Nanobody edits against a halobacterial UspA domain protein

The target is a UspA domain protein from Halobacteria: MVEYETILIPTDGSHSAERGIEHGLGIARDNEAAVHFVRIIDEARHGTTPALSNYELALEELEAEANSDLRELAERAETHDVDAETYFHRGFPHEEIVEYAESIDADVIVMGKHGSGGSETPHVGSVADRVLRTAECPVFTV

The starting nanobody, numbered sequentially along the chain: QVQLQESGGGLVQAGGSLRLSCAASGNKFKHLNIGWYRQAPGKEREFVAAIYVIDKTKYADSVKGRFTISRDNAKNTVYLQMNSLKPEDTAVYYCASNNGVYWGQGTQVTVSS

Predicted structure:
């Protein structure tokens, strides 16, 4: 029997990610589990700009946004008596998500099936698909 | 609940070094992302450094190259090694969970010129 003690909730700040947050917090509250909110700044998605200074400034702005969004999520979790941690990093989203899940011994990853790319199709987004294929723990896509 | 306790502060001359310790109680230490913050008299609290459970680290620009954060899971402790100290590093140093929810009581660091 699997006991949920640690839940990883990757988020990119999108509407699709909100479904993952809602479901993940619900599972955490029902199981008295801890939550880790993770935001990965996708360096490849933002490109390798010709000017290094423009590239770094763009990433720094995304990091500031990620930190602010994650702080709000942690506060939201606390209002529901859910212990939460936050993390953001630059990297490839699926690799960083899976690596982080392993490092915290996550019991489940709960994520939205679409990313910030705004897909309106019923298909799973590329990050979620790659996480599903490579994660060693259960993945819950919503 | 997590309790955090700082130690290792003190008086040191400019150019000197100190190592701060942040001991965490509770069975969730290995799941905590821990940061160091500091507050000088009359100033707002500012971020110094953080270490994540996956041993990735982040530093404020003002301390990069001089400070090193590390984690010892066997001792449930996070360390801040502070080298090449300057008078402007004088502050109360706090360890905290990275989300700002759990805070230690603080330890004073004073760097004399």
């Amino acid at each position: 029997m699997v006991e949920y003690e640690t839940i990883l909730i990757p988020t990119d700040g999108s509407h699709s990610a909100e479904r993952g947050i809602e479901h993940g917090l619900g599972i955490a509250r029902d199981n008295e589990a801890a939550v880790h909110f993770v935001r990965i700044i996708d360096e490849a998605r933002h490109g390798t700009t010709p000017a290094l200074s423009n590239y770094e400034l763009a990433l720094e702005e995304l990091e500031a946004e990620a930190n602010s969004d994650l702080r709000e999520l942690a506060e939201r979790a606390e209002t529901h008596d859910v212990d939460a941690e936050t993390y953001f990093h630059r990297g490839f989203p699926h690799e960083e998500i899976v690596e982080y899940a392993e490092s915290i011994d996550a019991d489940v990853i709960v994520m939205g099936k679409h990313g910030s790319g705004g897909s309106e199709t019923p298909h799973v987004g590329s990050v979620a698909d790659r996480v599903l294929r490579t994660a060693e723990c259960p993945v819950f896509t919503v | 609940q997590v309790q955090l306790q700082e130690s290792g502060g003190g008086l040191v001359q400019a150019g000197g070094s100190l190592r701060l310790s942040c001991a965490a109680s509770g069975n969730k230490f290995k799941h905590l992302n821990i940061g160091w913050y500091r507050q000088a008299p009359g100033k707002e609290r500012e971020f110094v450094a953080a270490i994540y459970v996956i041993d990735k680290t982040k530093y404020a620009d003002s301390v990069k190259g001089r400070f090193t954060i590390s984690r010892d899971n066997a001792k449930n402790t996070v360390y801040l090694q502070m080298n090449s100290l300057k008078p402007e590093d004088t502050a109360v140093y706090y360890c905290a969970s990275n989300n700002g929810v759990y805070w230690g009581q603080g330890t004073q660091v004073t760097v004399s010129s």

All structures here are computed models, and the binding outcomes are predictions drawn from them, not measurements.

The first variant is Y52F/N98T, which removes a hydroxyl in CDR2 and puts a branched side chain in CDR3. The parent, for now the starting sequence, has no reliable pose from which to read contacts. Against the target, the variant is predicted to perform worse. Its pose is also uncertain, and the pair alone cannot show which edit is responsible.

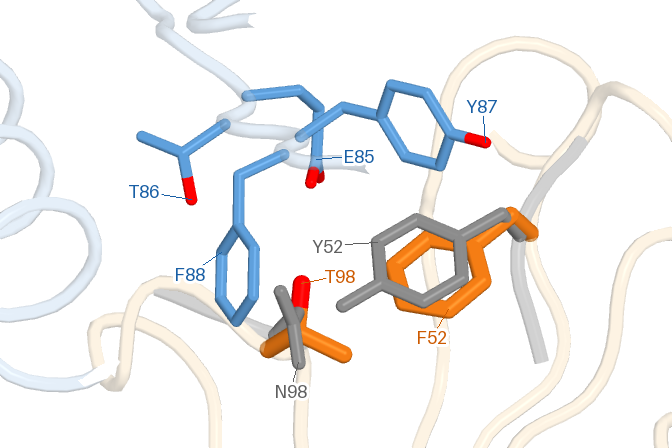
Y52F/N98T with target E85, T86, Y87 and F88, showing old side chains in gray, new ones in orange and target residues in blue. Each close-up shows one of several predicted models, with close polar atoms joined by dashes; the description keeps to bonds found in a majority of the models.

K56Q replaces a CDR2 lysine, whose partners are unknown, with a neutral amide. It leaves predicted potency about the same. The pose stays unresolved, but the charge seems to matter little here.

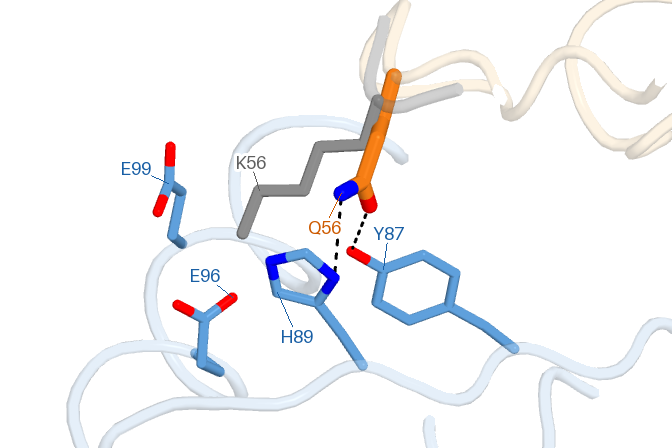
K56Q with target Y87, H89, E96 and E99.

N98E puts an acid in place of the CDR3 asparagine, which has no assignable contacts. The modelled complex is weaker. Added negative charge may suit this very acidic target poorly, though without a dependable pose that is a guess.

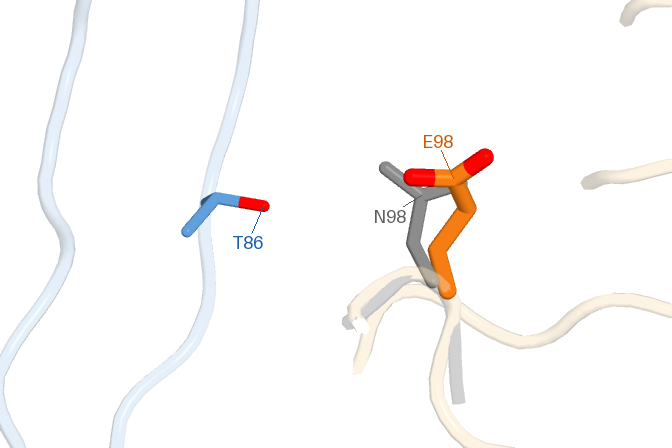
N98E with target T86.

N98T on its own trades the same asparagine for threonine. It is predicted to perform worse than the parent, again with no settled pose. This edit could therefore account for the earlier double variant's loss, leaving the effect of Y52F unknown.

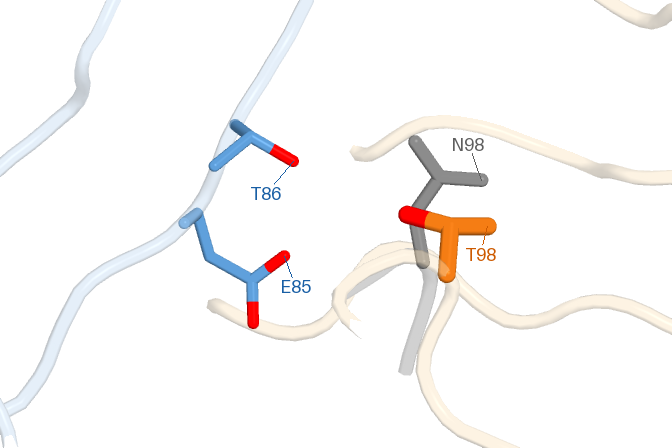
N98T with target E85 and T86.

K56T shortens the CDR2 lysine, still without known partners, to a small polar residue. The binder is predicted to be neither more nor less potent. No clear pose emerges, but the position appears tolerant of size as well as charge.

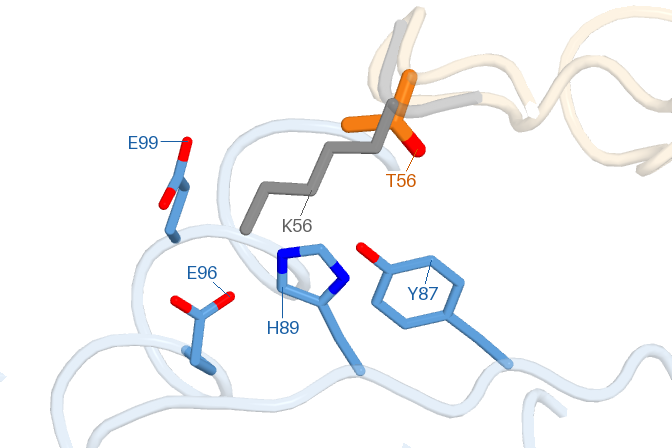
K56T with target Y87, H89, E96 and E99.

K58I makes another CDR2 lysine hydrophobic, again with no contacts to go on. The computed complex is weaker. Losing a positive charge against an acidic target could be the cause, but the models are too uncertain to say.

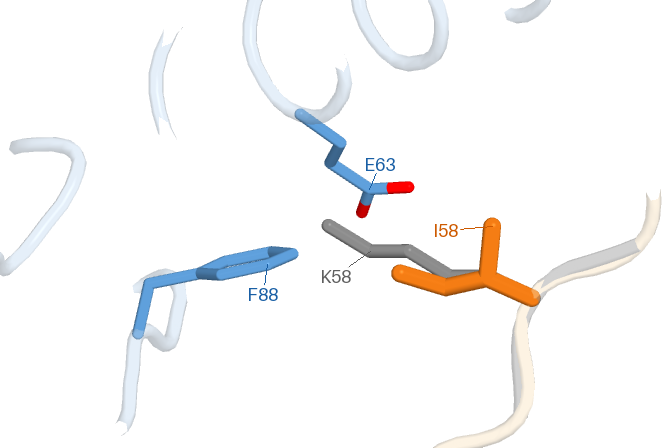
K58I with target E63 and F88, the old binder overlaid on the new pose.

N99S shrinks a CDR3 asparagine that has no established partners. This variant is predicted to outperform the parent and takes its place. There is now a credible pose, in which the backbone of binder S99 hydrogen bonds to E85 on a target strand. Since the bond comes from the backbone, the smaller side chain probably helps by letting the loop settle close.

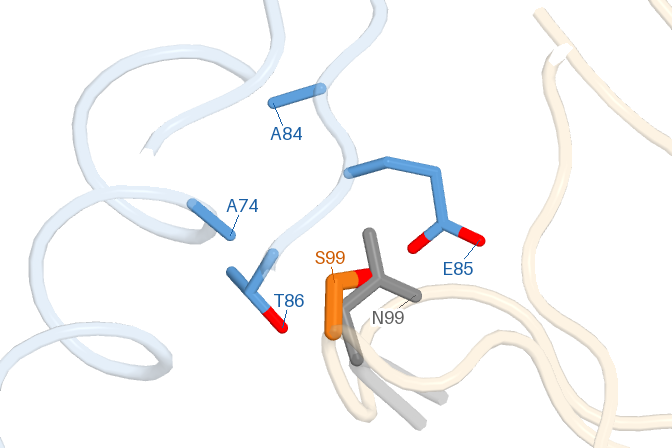
N99S with target A74, A84, E85 and T86.

I54V removes one carbon from a CDR2 residue that rests against target Y87, Y100 and S103. It makes the binder more potent in the prediction and is carried forward. Valine keeps both tyrosines and gives up S103, while binder K56 gains a salt bridge to target E99. A smaller hydrophobe may sit more comfortably where this strand and helix meet.

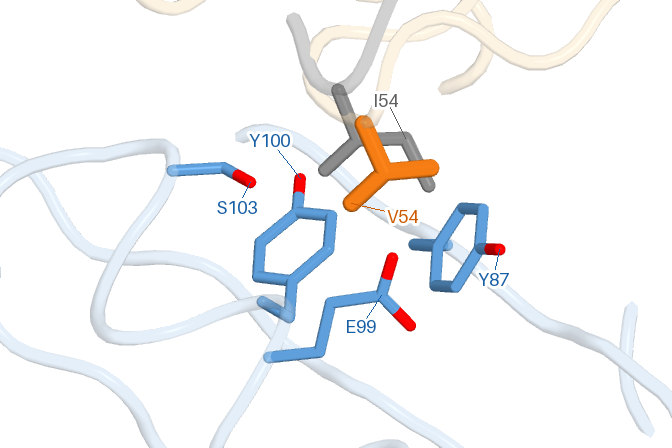
I54V with target Y87, E99, Y100 and S103.

S99H puts a ring on the CDR3 residue whose backbone, in this parent, bonds to target E85 and T86. The modelled complex is much weaker. Histidine packs against target R71 and T86 and hydrogen bonds to T86, and binder L32 and K58 gain contacts too. But the serine's backbone bonds are gone, as are the links from binder N98 to target T86, Y102 to E78 and K56 to E99. The extra bulk probably pushes the loop out of position.

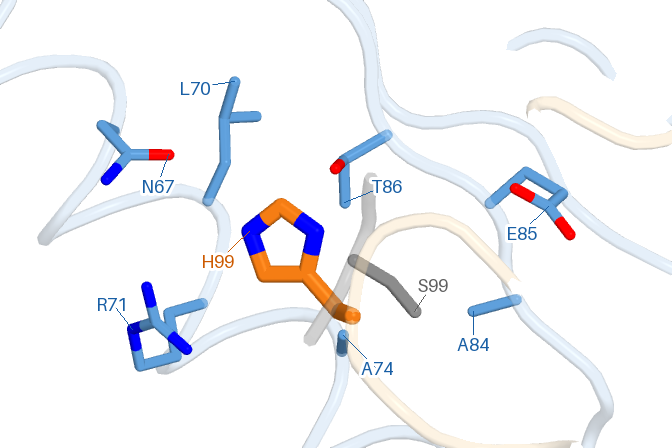
S99H with target N67, L70, R71, A74, A84, E85 and T86.

Y102N replaces a CDR3 tyrosine that hydrogen bonds to target E78 and D83. It is predicted to perform far worse than the parent. Asparagine makes no lasting contact, binder N98 and S99 each lose a backbone bond to the strand, and the K56 salt bridge breaks. The amide can donate hydrogen bonds but is probably too short to reach the acids.

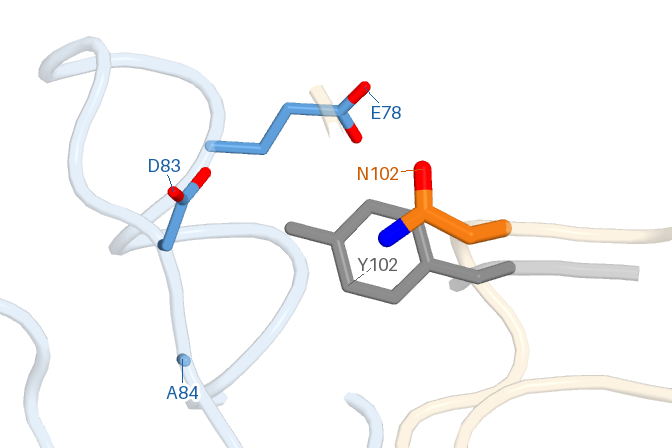
Y102N with target E78, D83 and A84.

Y102H offers those same two target acids a smaller polar ring. This lowers predicted potency, though less severely than asparagine does. Histidine keeps the bond to target E78 but misses D83, suggesting that it takes tyrosine's reach to engage both.

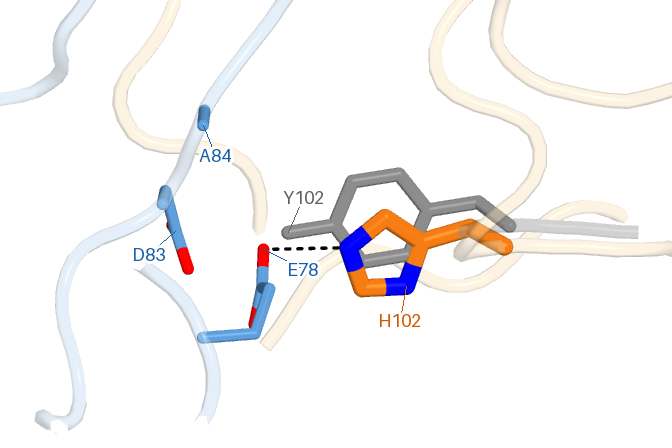
Y102H with target E78, D83 and A84.

G100L/V101I enlarges two CDR3 neighbors. The glycine only grazes target R71, and the valine lies against A74 and E78 on the same helix. The modelled complex is tighter, and this becomes the parent. Binder L100 packs on target R71, and I101 adds E75 to valine's partners. In CDR1, K28 gains contact with target E32, and F29 with A34 and D83. The K56 salt bridge is lost, so it seems dispensable. Charged side chains have nonpolar stems, and covering them plausibly helps, though neither edit can be credited alone.

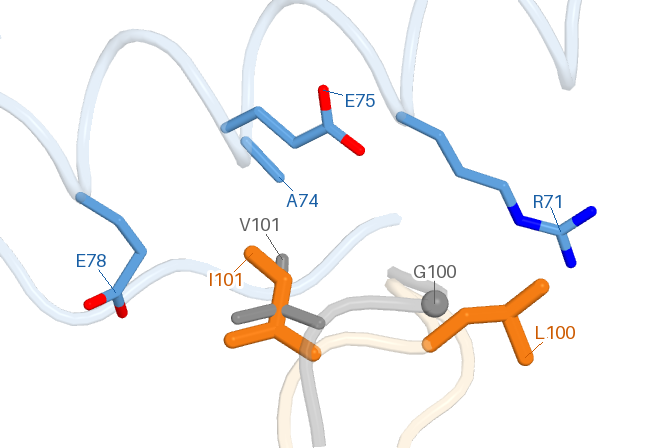
G100L/V101I with target R71, A74, E75 and E78.

S97Q/I101F lengthens a CDR3 serine that just brushes target E85 and puts an aromatic ring in place of the isoleucine on A74, E75 and E78. Against the target, it is predicted to do much worse than the parent. Binder Q97 packs on target E85 and hydrogen bonds to it and to the A84 backbone. However, F101 holds no stable contact, and the recent CDR1 gains disappear. The ring may fit the helix poorly, or glutamine may shift the loop; the pair cannot separate the two.

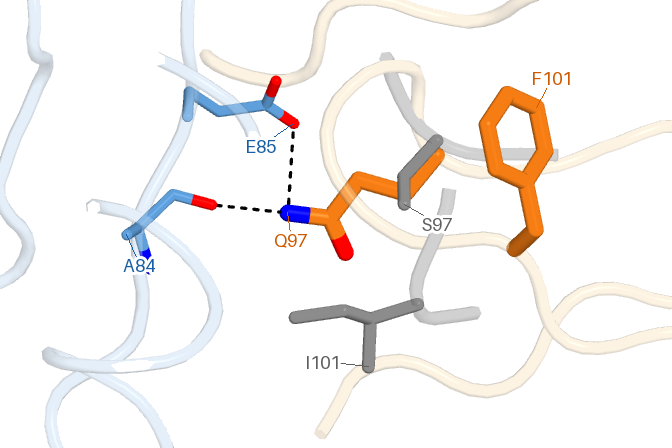
S97Q/I101F with target A84 and E85, the old binder overlaid on the new pose.

N98S shortens a well-connected CDR3 residue. In this parent, its backbone bonds to target R71, E85 and T86, with further bonds to T86, including that residue's backbone. The edit sharply reduces predicted potency. Serine still bonds to E85 and T86, and binder K30 gains a salt bridge to target D105, but the R71 link goes. Binder K28, N33 and V53 also lose packing. With threonine and glutamate unfavorable earlier, asparagine's particular length and amide seem to set how the whole binder sits.

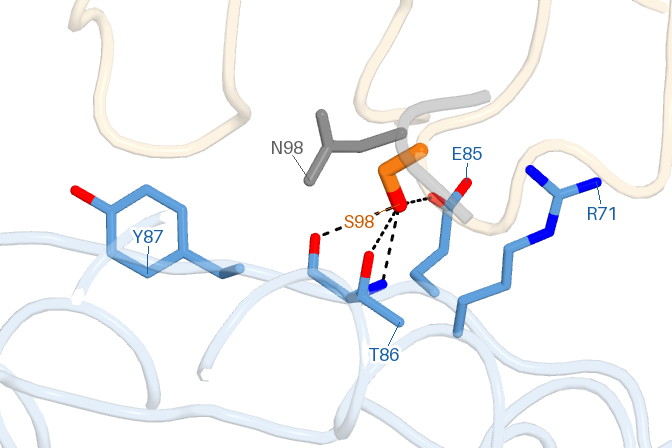
N98S with target R71, E85, T86 and Y87.

Y102S keeps a hydroxyl but removes the ring from a tyrosine that now packs on target E78 and bonds to E78, D83 and the A84 backbone. The computed complex is far weaker. Serine has no persistent partner, binder K28 and N33 lose packing, and N98 loses its backbone bond to target E85. A hydroxyl apparently helps only with the ring to carry it out to the target.

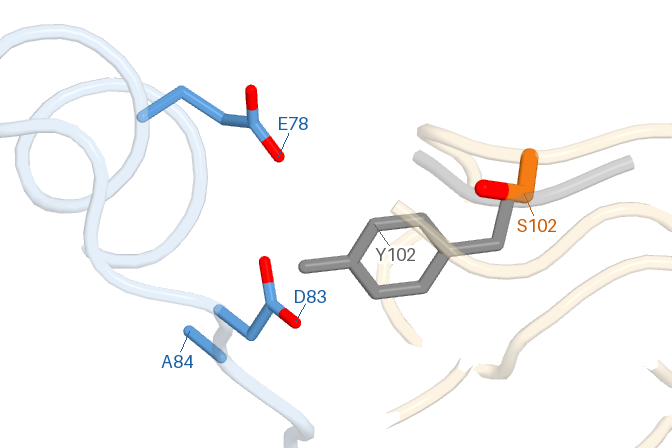
Y102S with target E78, D83 and A84.

L32N swaps a CDR1 leucine that hardly meets target E85 for a polar residue of similar size. It is predicted to perform far worse than the parent. Asparagine touches E85 just as lightly, so direct contacts don't explain this. Binder N33 loses its packing on E85, and N98 its backbone bonds to E85 and T86, hinting that leucine supports the shape of the binding loops.

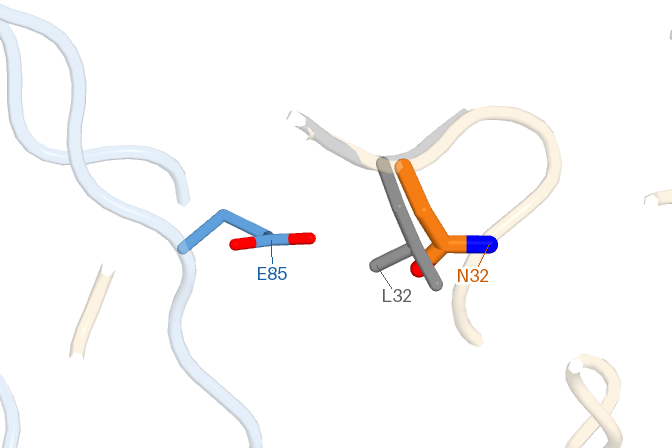
L32N with target E85.

K56L replaces the CDR2 lysine, which now packs against and hydrogen bonds to target H89. Predicted potency is essentially unchanged, so the parent stays. Leucine only skims target Y87 and H89. As with glutamine and threonine, the lysine appears to contribute little.

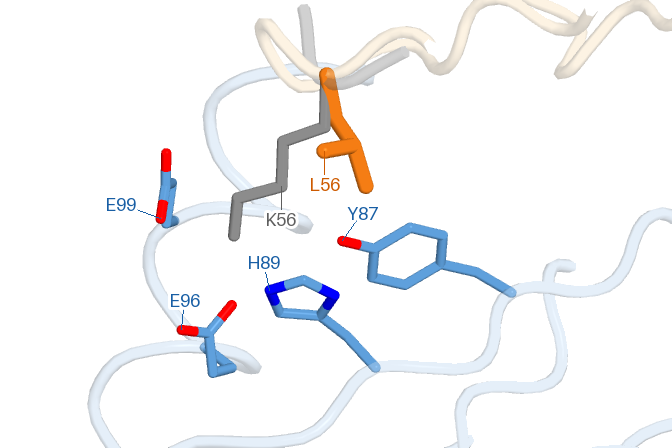
K56L with target Y87, H89, E96 and E99.

L100F puts an aromatic ring on the CDR3 residue lying against target R71. The modelled complex is about as tight as before, and leucine is kept. Phenylalanine also packs on R71, while binder K28 and V53 lose contact with target E32 and S103. Either hydrophobe seems able to cover the arginine.

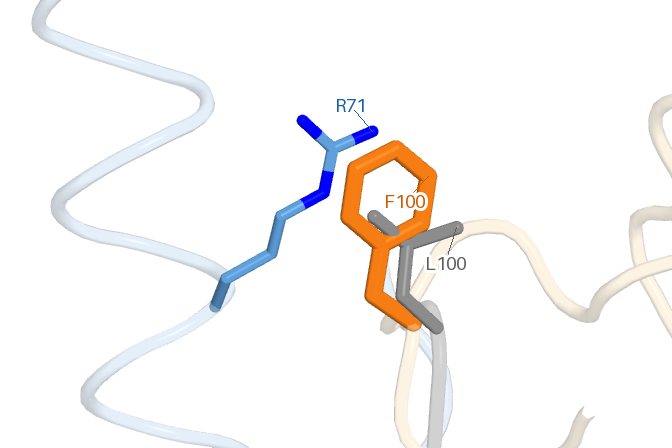
L100F with target R71.

The best design overall carries I54V/N99S/G100L/V101I, has a confident modelled interface and is predicted to bind far better than the start: QVQLQESGGGLVQAGGSLRLSCAASGNKFKHLNIGWYRQAPGKEREFVAAIYVVDKTKYADSVKGRFTISRDNAKNTVYLQMNSLKPEDTAVYYCASNSLIYWGQGTQVTVSS

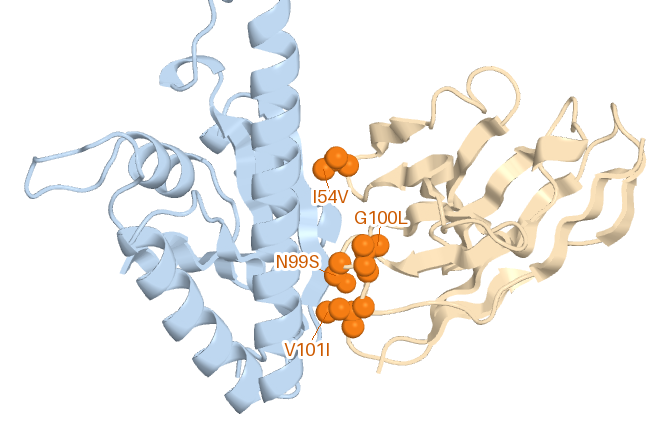
The whole final complex, with the target in pale blue, the binder in pale orange and side chains that differ from the start as orange spheres.

The predictions favor a CDR3 that lies close along the target strand at E85 and T86, with asparagine at binder 98 and a small serine at 99. They favor tyrosine at 102, reaching target E78, D83 and the A84 backbone. The target helix from R71 to E78 suits leucine or phenylalanine at binder 100 beside isoleucine at 101.

In CDR2, valine is preferred to isoleucine at 54, against target Y87 and Y100. Lysine is worth keeping at 58, where it pairs with target E63 in the final model, while 56 is permissive. In CDR1, leucine is favored at 32. Binder F29, H31, N33 and V53 also contact the target, but their importance is untested.

The edits to avoid, by these predictions, are bulk at 99, shorter side chains at 102, serine, threonine or glutamate at 98, asparagine at 32, and the S97Q/I101F pair. New local contacts are no guarantee of tighter predicted binding when they come at the cost of the strand's hydrogen bonds or packing elsewhere.